Designing a minibinder against a CYTH domain-containing protein

A glutamate in a loop near the start of the target, a CYTH domain-containing protein, touches more residues of the starting 70-residue minibinder than any of its neighbors do.

Target sequence: MREIEVKILEINRDDIEKKLVSFGAKKIFEGEMHALYYDSGDGSIRKNKDTLRIRKEGSRAVLAFKNHVENKEVKIREENEVEISDFNTMQKILGFMGFSVWLEMKKRRITYEYDGLHFEIDKYHGEYEYIPEFMEIEGMDIEKVYKYAEILGFIKEDCLPWDATQLAEYYKNPGFMIKPDIKS

Starting binder sequence: MRVRLDLDITPSMSDDEMVRTAFAAHRDAGIELDEEAVARGDEDYLRRLLEFPGSSPILRRRARRLLAAQ

This is the structural model for those sequences.
Amino acid sequence: MREIEVKILEINRDDIEKKLVSFGAKKIFEGEMHALYYDSGDGSIRKNKDTLRIRKEGSRAVLAFKNHVENKEVKIREENEVEISDFNTMQKILGFMGFSVWLEMKKRRITYEYDGLHFEIDKYHGEYEYIPEFMEIEGMDIEKVYKYAEILGFIKEDCLPWDATQLAEYYKNPGFMIKPDIKS
Amino acid sequence: MRVRLDLDITPSMSDDEMVRTAFAAHRDAGIELDEEAVARGDEDYLRRLLEFPGSSPILRRRARRLLAAQ
């Protein structure tokens, strides 16, 4: 299953939620998420821009492997997910298989659904708390993703094809240039 | 040793509060932006702000809105 995902940063939650509700989007989830990202010793999963992750999502837990699909404009992933009955046991299994955690992220998520799209409002806790609240729009149709971004008051340039590490890096190192206008 | 770009955005902030927060975050991160030029709608500066990779999304959106109104 191929999924297109864009990130829109530094959103105003109350404004976004009002707009979502006004066009008929329904809240389908609100809760805490705890994600552990895994890789092999040689880093081959990250090298291929893939994702191996387990995540608690409220009372359920999910194992995911997401394959990168090359695209110049947007992040496209082939999604493979399965619900798991025990988060801690899966950690042990992955460890015995030779994988180890390289990234741990905790966040609160609010998810809205409309017209086959998910609109996710995310705020990280703990180590990544410095990242301001942002939205993700996920779906299978890039034109529909951009359409609803526009309805929410954004343009294509606001829609970033970033993963979580690129997002964290942007805020951790916003620029190394001392003269912001010298790149002209 | 860079200071993070730390925007403390709350759900009920007005657009103007968000813009002030973005300028403060850039200043704290050592990125000098011309807040007065944005406030007066200086078209040349607003275009430069959009070209600067370090401009936060809030400032980019404000700049686009101001340019569209001119």
């Amino acid at each position: 299953m191929r999924e297109i995902e864009v990130k829109i940063l530094e959103i105003n939650r109350d404004d976004i939620e009002k707009k979502l509700v006004s066009f008929g989007a329904k809240k389908i989830f609100e809760g805490e998420m705890h994600a552990l990202y895994y890789d092999s010793g040689d880093g081959s999963i990250r090298k291929n821009k893939d994702t191996l992750r387990i995540r608690k999502e409220g009372s359920r837990a999910v194992l995911a492997f997401k394959n990168h699909v090359e695209n110049k404009e947007v992040k496209i992933r082939e999604e493979n997910e399965v619900e798991i009955s025990d988060f801690n046991t899966m950690q042990k299994i992955l460890g015995f298989m030779g994988f180890s955690v390289w990234l741990e992220m905790k966040k609160r998520r609010i998810t809205y659904e409309y017209d086959g799209l998910h609109f996710e409002i995310d705020k990280y806790h703990g180590e990544y708390e410095y990242i301001p609240e942002f939205m993700e729009i996920e779906g299978m149709d890039i034109e529909k993703v951009y359409k609803y971004a526009e309805i929410l008051g954004f343009i294509k340039e606001d829609c970033l094809p970033w993963d979580a590490t690129q997002l964290a890096e942007y805020y951790k190192n916003p620029g190394f240039m001392i003269k912001p206008d010298i790149k002209s | 040793m860079r200071v993070r770009l730390d925007l403390d955005i709350t759900p009920s902030m007005s657009d103007d509060e968000m813009v002030r927060t973005a300028f403060a975050a850039h200043r704290d991160a050592g990125i000098e932006l011309d807040e007065e030029a944005v406030a007066r709608g200086d078209e040349d500066y607003l275009r430069r702000l959009l070209e600067f990779p370090g401009s936060s999304p809030i400032l980019r959106r404000r700049a686009r809105r101001l340019l569209a109104a001119q």

That glutamate is the target's Glu10. All structures and binding effects described here come from computational prediction, not laboratory measurement. Substitutions are always in the binder, and each design is built from and compared with the best design so far.

Q: How does Asp6Tyr/Ile9Asn/Arg61Leu fare against the target?

A: It is predicted to fare far worse, with no reliable binding pose. In the starting binder, loop residue Asp6 grazes target Tyr130 and Ile9 rests on Glu10. Arg61, in the fourth helix, hydrogen-bonds to the target backbone at Leu9 and Glu10. Leucine cannot make those bonds, though any of the substitutions could be responsible.

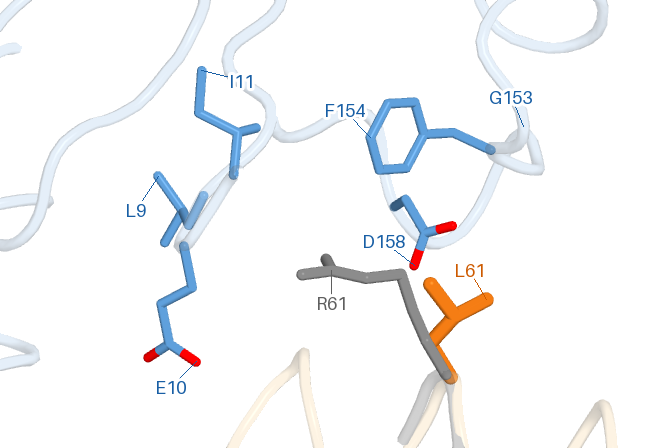
Arg61Leu overlaid on the earlier pose, with the old side chain gray, the new one orange, and target residues including Leu9, Glu10 and Asp158 blue. Only one of the repeated predictions is pictured each time, with dashes for its possible hydrogen bonds; the description keeps to bonds found in a majority of the models.

Q: Is Met13Gly a gain or a loss for binding?

A: Seemingly neither, as modelled. This loop residue hydrogen-bonds to target Asn12 through its backbone, which glycine also does. Methionine stays.

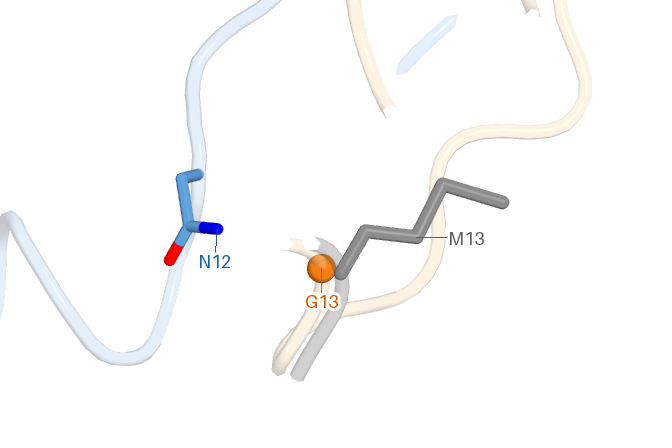
Met13Gly beside target Asn12.

Q: What is the net effect of Arg4Ser/Asp6Arg/Pro57Phe?

A: A predicted gain, and all three carry forward. Binder Ser4 keeps target Lys172 but loses Tyr130, while Arg6 forms a salt bridge with target Glu129. In the fourth helix, Phe57 keeps proline's contacts with target Leu9 and Glu10, adds a backbone hydrogen bond to Glu10, and reaches Leu160, Trp162 and Tyr170. Both charge pairing and broader nonpolar contact plausibly help.

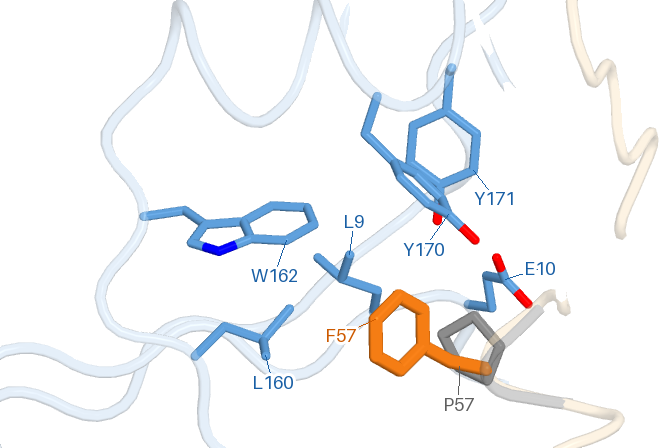
Pro57Phe among target Leu9, Glu10, Leu160, Trp162 and Tyr170.

Q: Does Phe57Trp leave affinity intact?

A: No, predicted affinity drops sharply. The larger ring gains target Asp158 but loses Trp162 and Tyr170, suggesting that it cannot settle where phenylalanine does.

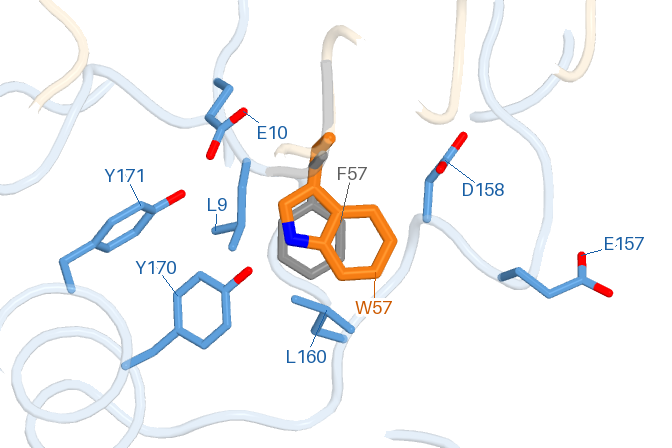
Phe57Trp near target Leu9, Asp158, Leu160 and Tyr170.

Q: Is Leu5Ile/Arg60Tyr/Arg61Tyr likely to harm binding?

A: Yes, severely, by a prediction that finds no convincing pose. Beforehand, binder Leu5 pairs its loop backbone with that of target Tyr171, and Arg60 only brushes target Tyr170. Losing the hydrogen bonds of binder Arg61 is again a possible cause.

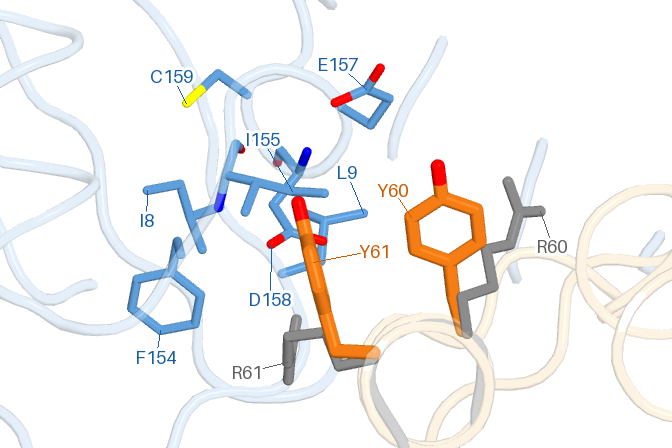
Arg60Tyr/Arg61Tyr overlaid on the earlier pose, near target Leu9, Phe154 and Asp158.

Q: How does Phe57Val compare with the best design so far?

A: It is computed to fare far worse. Valine keeps target Leu9 and Glu10 but seems too short to reach Leu160, Trp162 and Tyr170. The neighboring binder Ser56 also loses its hydrogen bond to Glu10.

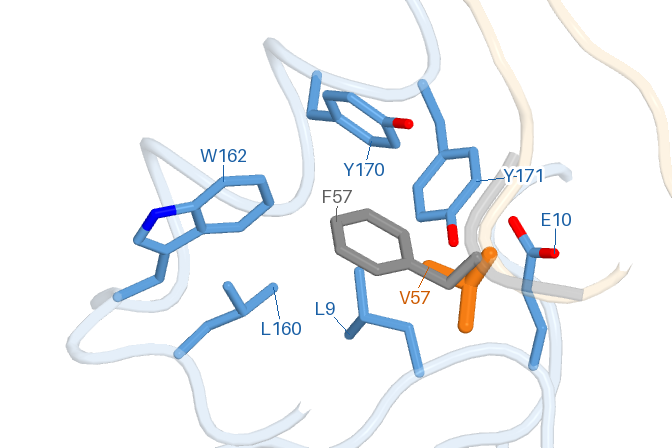
Phe57Val with target Leu9, Glu10, Leu160, Trp162 and Tyr170.

Q: Does Met18Leu/Glu32Asp/Ile58Arg bring a gain or a loss?

A: Seemingly a large loss, with no dependable predicted pose. The original residues touch target Asn12, Lys183 and Glu10, respectively. Arginine might look attractive beside a glutamate, but it may sacrifice isoleucine's compact packing; its share of the loss is unknown.

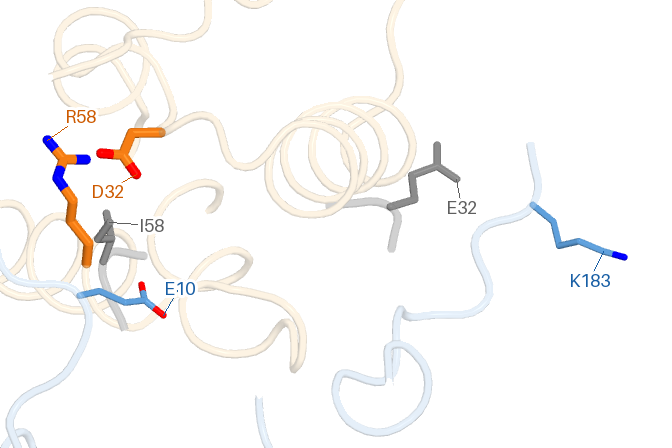
Ile58Arg and Glu32Asp with target Glu10 and Lys183.

Q: What does Ser55Leu do to binding overall?

A: It gives a predicted gain and is kept. Both residues hydrogen-bond to target Tyr170 through the loop backbone, so the contacts do not explain the improvement.

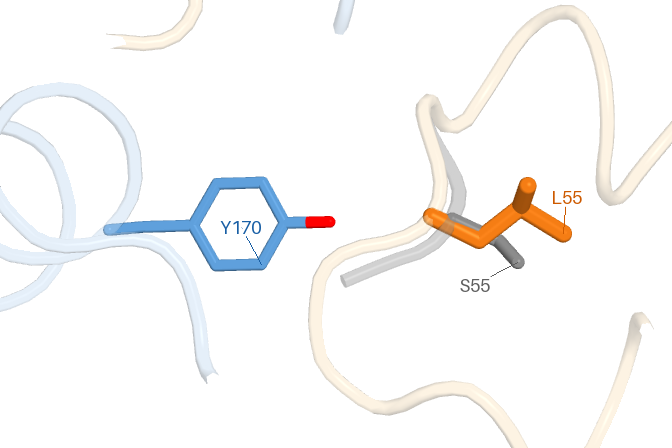
Ser55Leu beside target Tyr170.

Q: Is affinity intact after Ser4Arg/Ile9Tyr/Met13Gly?

A: No, modelled affinity drops. Binder Tyr9 adds a hydrogen bond to target Glu10 and contact with Pro132, Arg4 trades target Lys172 for Tyr130, and Gly13 keeps its backbone bond. However, binder Leu5 loses its hold on target Tyr171 and the Arg6 salt bridge breaks, which may outweigh the additions.

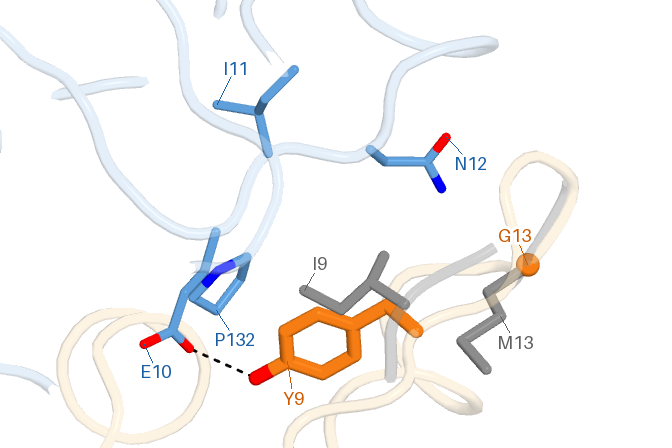
Ile9Tyr/Met13Gly near target Glu10, Asn12 and Pro132.

Q: Is Ser4Arg/Ile9Tyr/Arg40Ala likely to be harmful?

A: No, it is predicted to be roughly neutral, and it is not kept. The previous design's contact gains and losses recur, and Ala40, in the second helix, gives up only a faint touch on target Ser184. This time binder Leu7 meets target Tyr171 and binder Asp34 meets target Lys183, perhaps compensating.

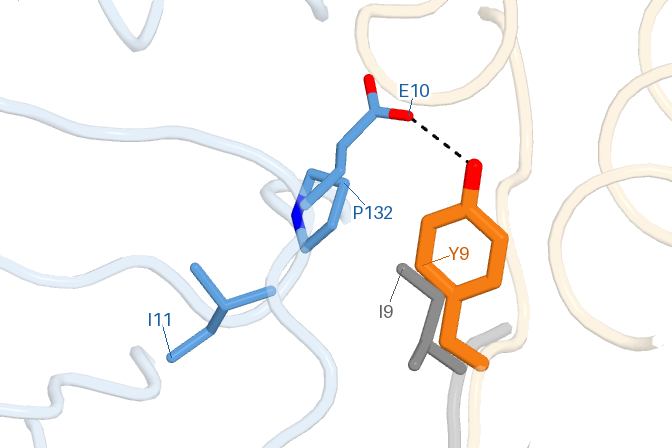
Ile9Tyr near target Glu10, Ile11 and Pro132.

Q: How does Arg2Tyr/Leu7Ile/Phe57Tyr fare?

A: Better, in the prediction, and all three carry forward. Binder Tyr2 lies against target Phe176, whereas arginine made little contact. Ile7 retains target Glu10 and Pro132, and Tyr57 loses target Trp162 but keeps Leu160 and Tyr170. Binder Ser4 and Arg6 also gain contact with target Tyr130. No single substitution can take the credit.

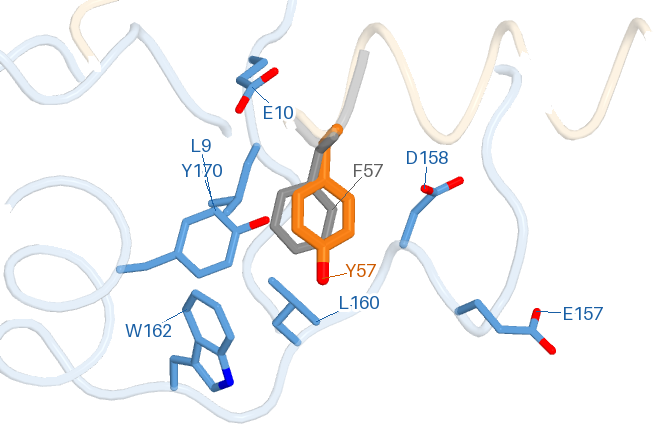
Phe57Tyr among target Leu9, Glu10, Leu160, Trp162 and Tyr170.

Q: Would you call Leu33Lys/Asp34Ser/Arg61Gln a gain or a loss?

A: Seemingly a heavy loss, as the prediction cannot place the binder reliably. Beforehand, loop residue Leu33 skims target Ile182 and Asp34 hydrogen-bonds to target Ser184. Binder Arg61 by now forms a salt bridge with target Asp158, which neutral glutamine cannot reproduce.

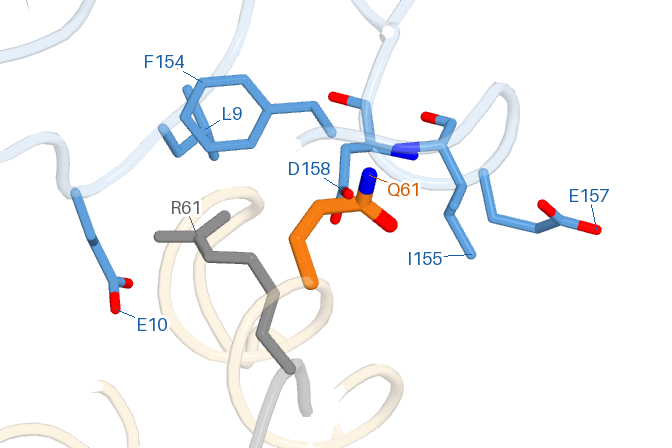
Arg61Gln overlaid on the earlier pose, near target Leu9, Glu10, Phe154 and Asp158.

Q: What is the net effect of Ile7Phe/Ala29Met/Leu55Asn?

A: A large predicted loss, with the pose left uncertain. Phenylalanine may crowd the space Ile7 fills beside target Glu10 and Pro132, and asparagine removes the favorable binder Leu55. Ala29, in the first helix, makes only marginal contact with target Pro174 before the change.

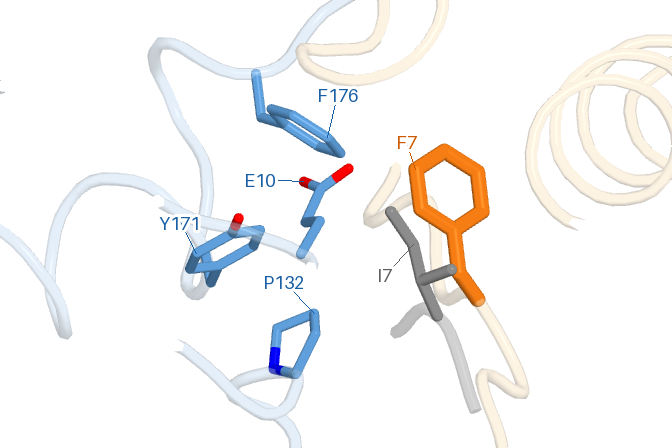
Ile7Phe near target Glu10, Pro132, Tyr171 and Phe176.

Q: Does Arg6Glu preserve affinity?

A: No, computed affinity falls. Contact with target Tyr130 survives, but the salt bridge to Glu129 disappears, and the two negative charges probably repel.

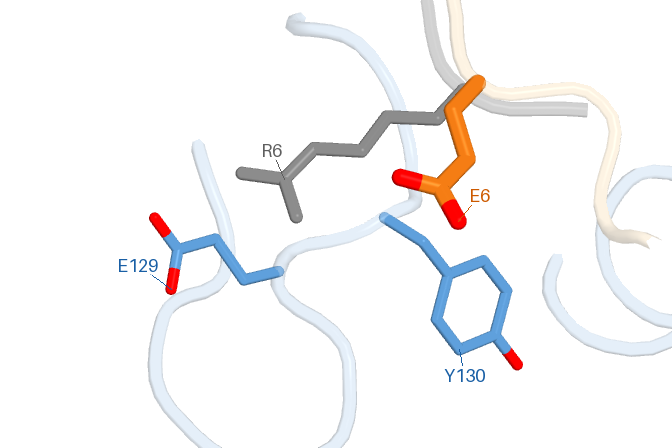
Arg6Glu beside target Glu129 and Tyr130.

Q: Is Ile58Lys likely to hurt binding?

A: Yes, the expected harm is large. This fourth-helix position keeps its backbone hydrogen bond to target Glu10 but stops packing against it, and binder Leu5 loses target Tyr171. Nonpolar shape apparently matters more here than opposite charge, consistent with the earlier arginine design.

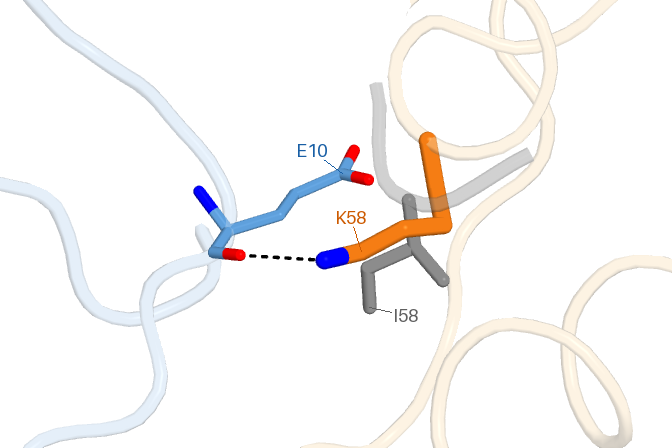
Ile58Lys beside target Glu10.

Q: How does Ser56Lys fare against the target?

A: Far worse by prediction, with no credible pose. Serine hydrogen-bonds to target Glu10 from the loop just before the fourth helix, a spot where lysine is probably too long.

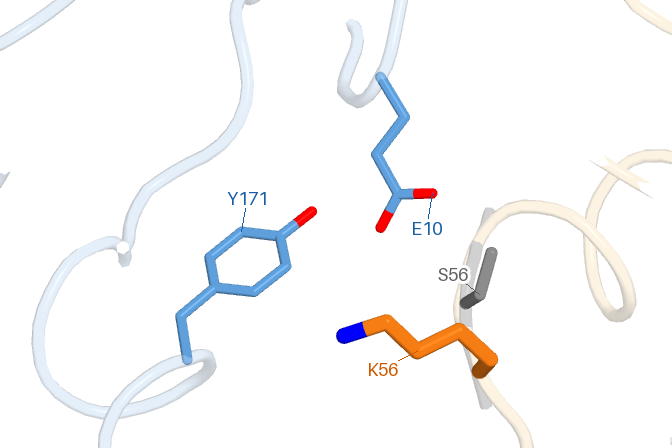
Ser56Lys near target Glu10 and Tyr171.

Q: Is Tyr45Glu/Leu55Met/Arg60Pro a gain or a loss?

A: Seemingly a major loss, with no trustworthy modelled pose. Tyr45, in the third helix, hydrogen-bonds to the backbone of target Ile182, and Arg60 now bonds to target Tyr170. Both side chains are removed along with binder Leu55, and proline may also distort the fourth helix.

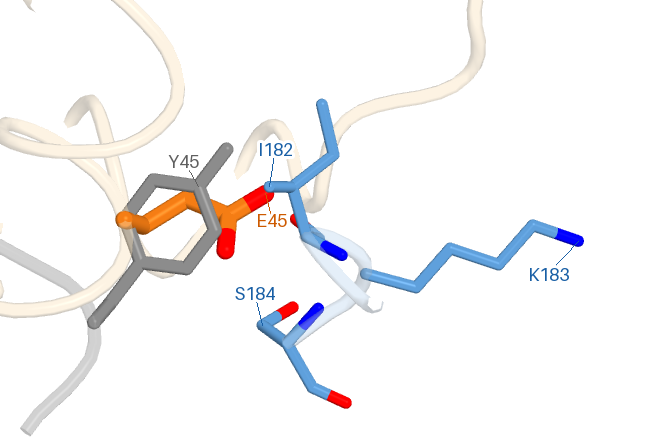
Tyr45Glu overlaid on the earlier pose, near target Ile182, Lys183 and Ser184.

The best design overall carries Arg2Tyr/Arg4Ser/Asp6Arg/Leu7Ile/Ser55Leu/Pro57Tyr. It is predicted to bind far better than the starting design, with a confidently modelled interface.

Final binder sequence: MYVSLRIDITPSMSDDEMVRTAFAAHRDAGIELDEEAVARGDEDYLRRLLEFPGLSYILRRRARRLLAAQ

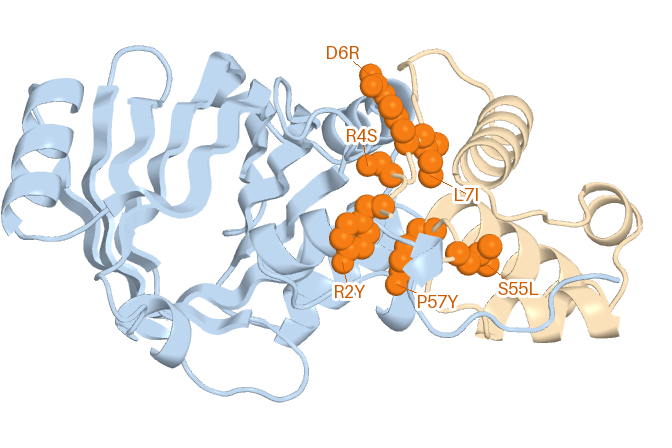
The final complex, with the target pale blue, the binder pale orange, and side chains that differ from the start as orange spheres.

The predictions favor a binder that surrounds target Glu10 with hydrogen bonds and close packing: a small hydroxyl from Ser56, backbone bonds from positions 57 and 58, and isoleucines at 7, 9 and 58. Binder position 57 does best with a single aromatic ring, phenylalanine or tyrosine, reaching target Leu160 and Tyr170. Position 6 favors arginine opposite target Glu129, and position 55 prefers leucine to serine.

Binder Arg61 against target Asp158, Leu5 against target Tyr171, Tyr2 against target Phe176 and Tyr45 against target Ile182 also look worth keeping, although these positions change only in combination with others. The predictions argue against lysine at binder position 56 or 58, valine or tryptophan at 57, and glutamate at 6.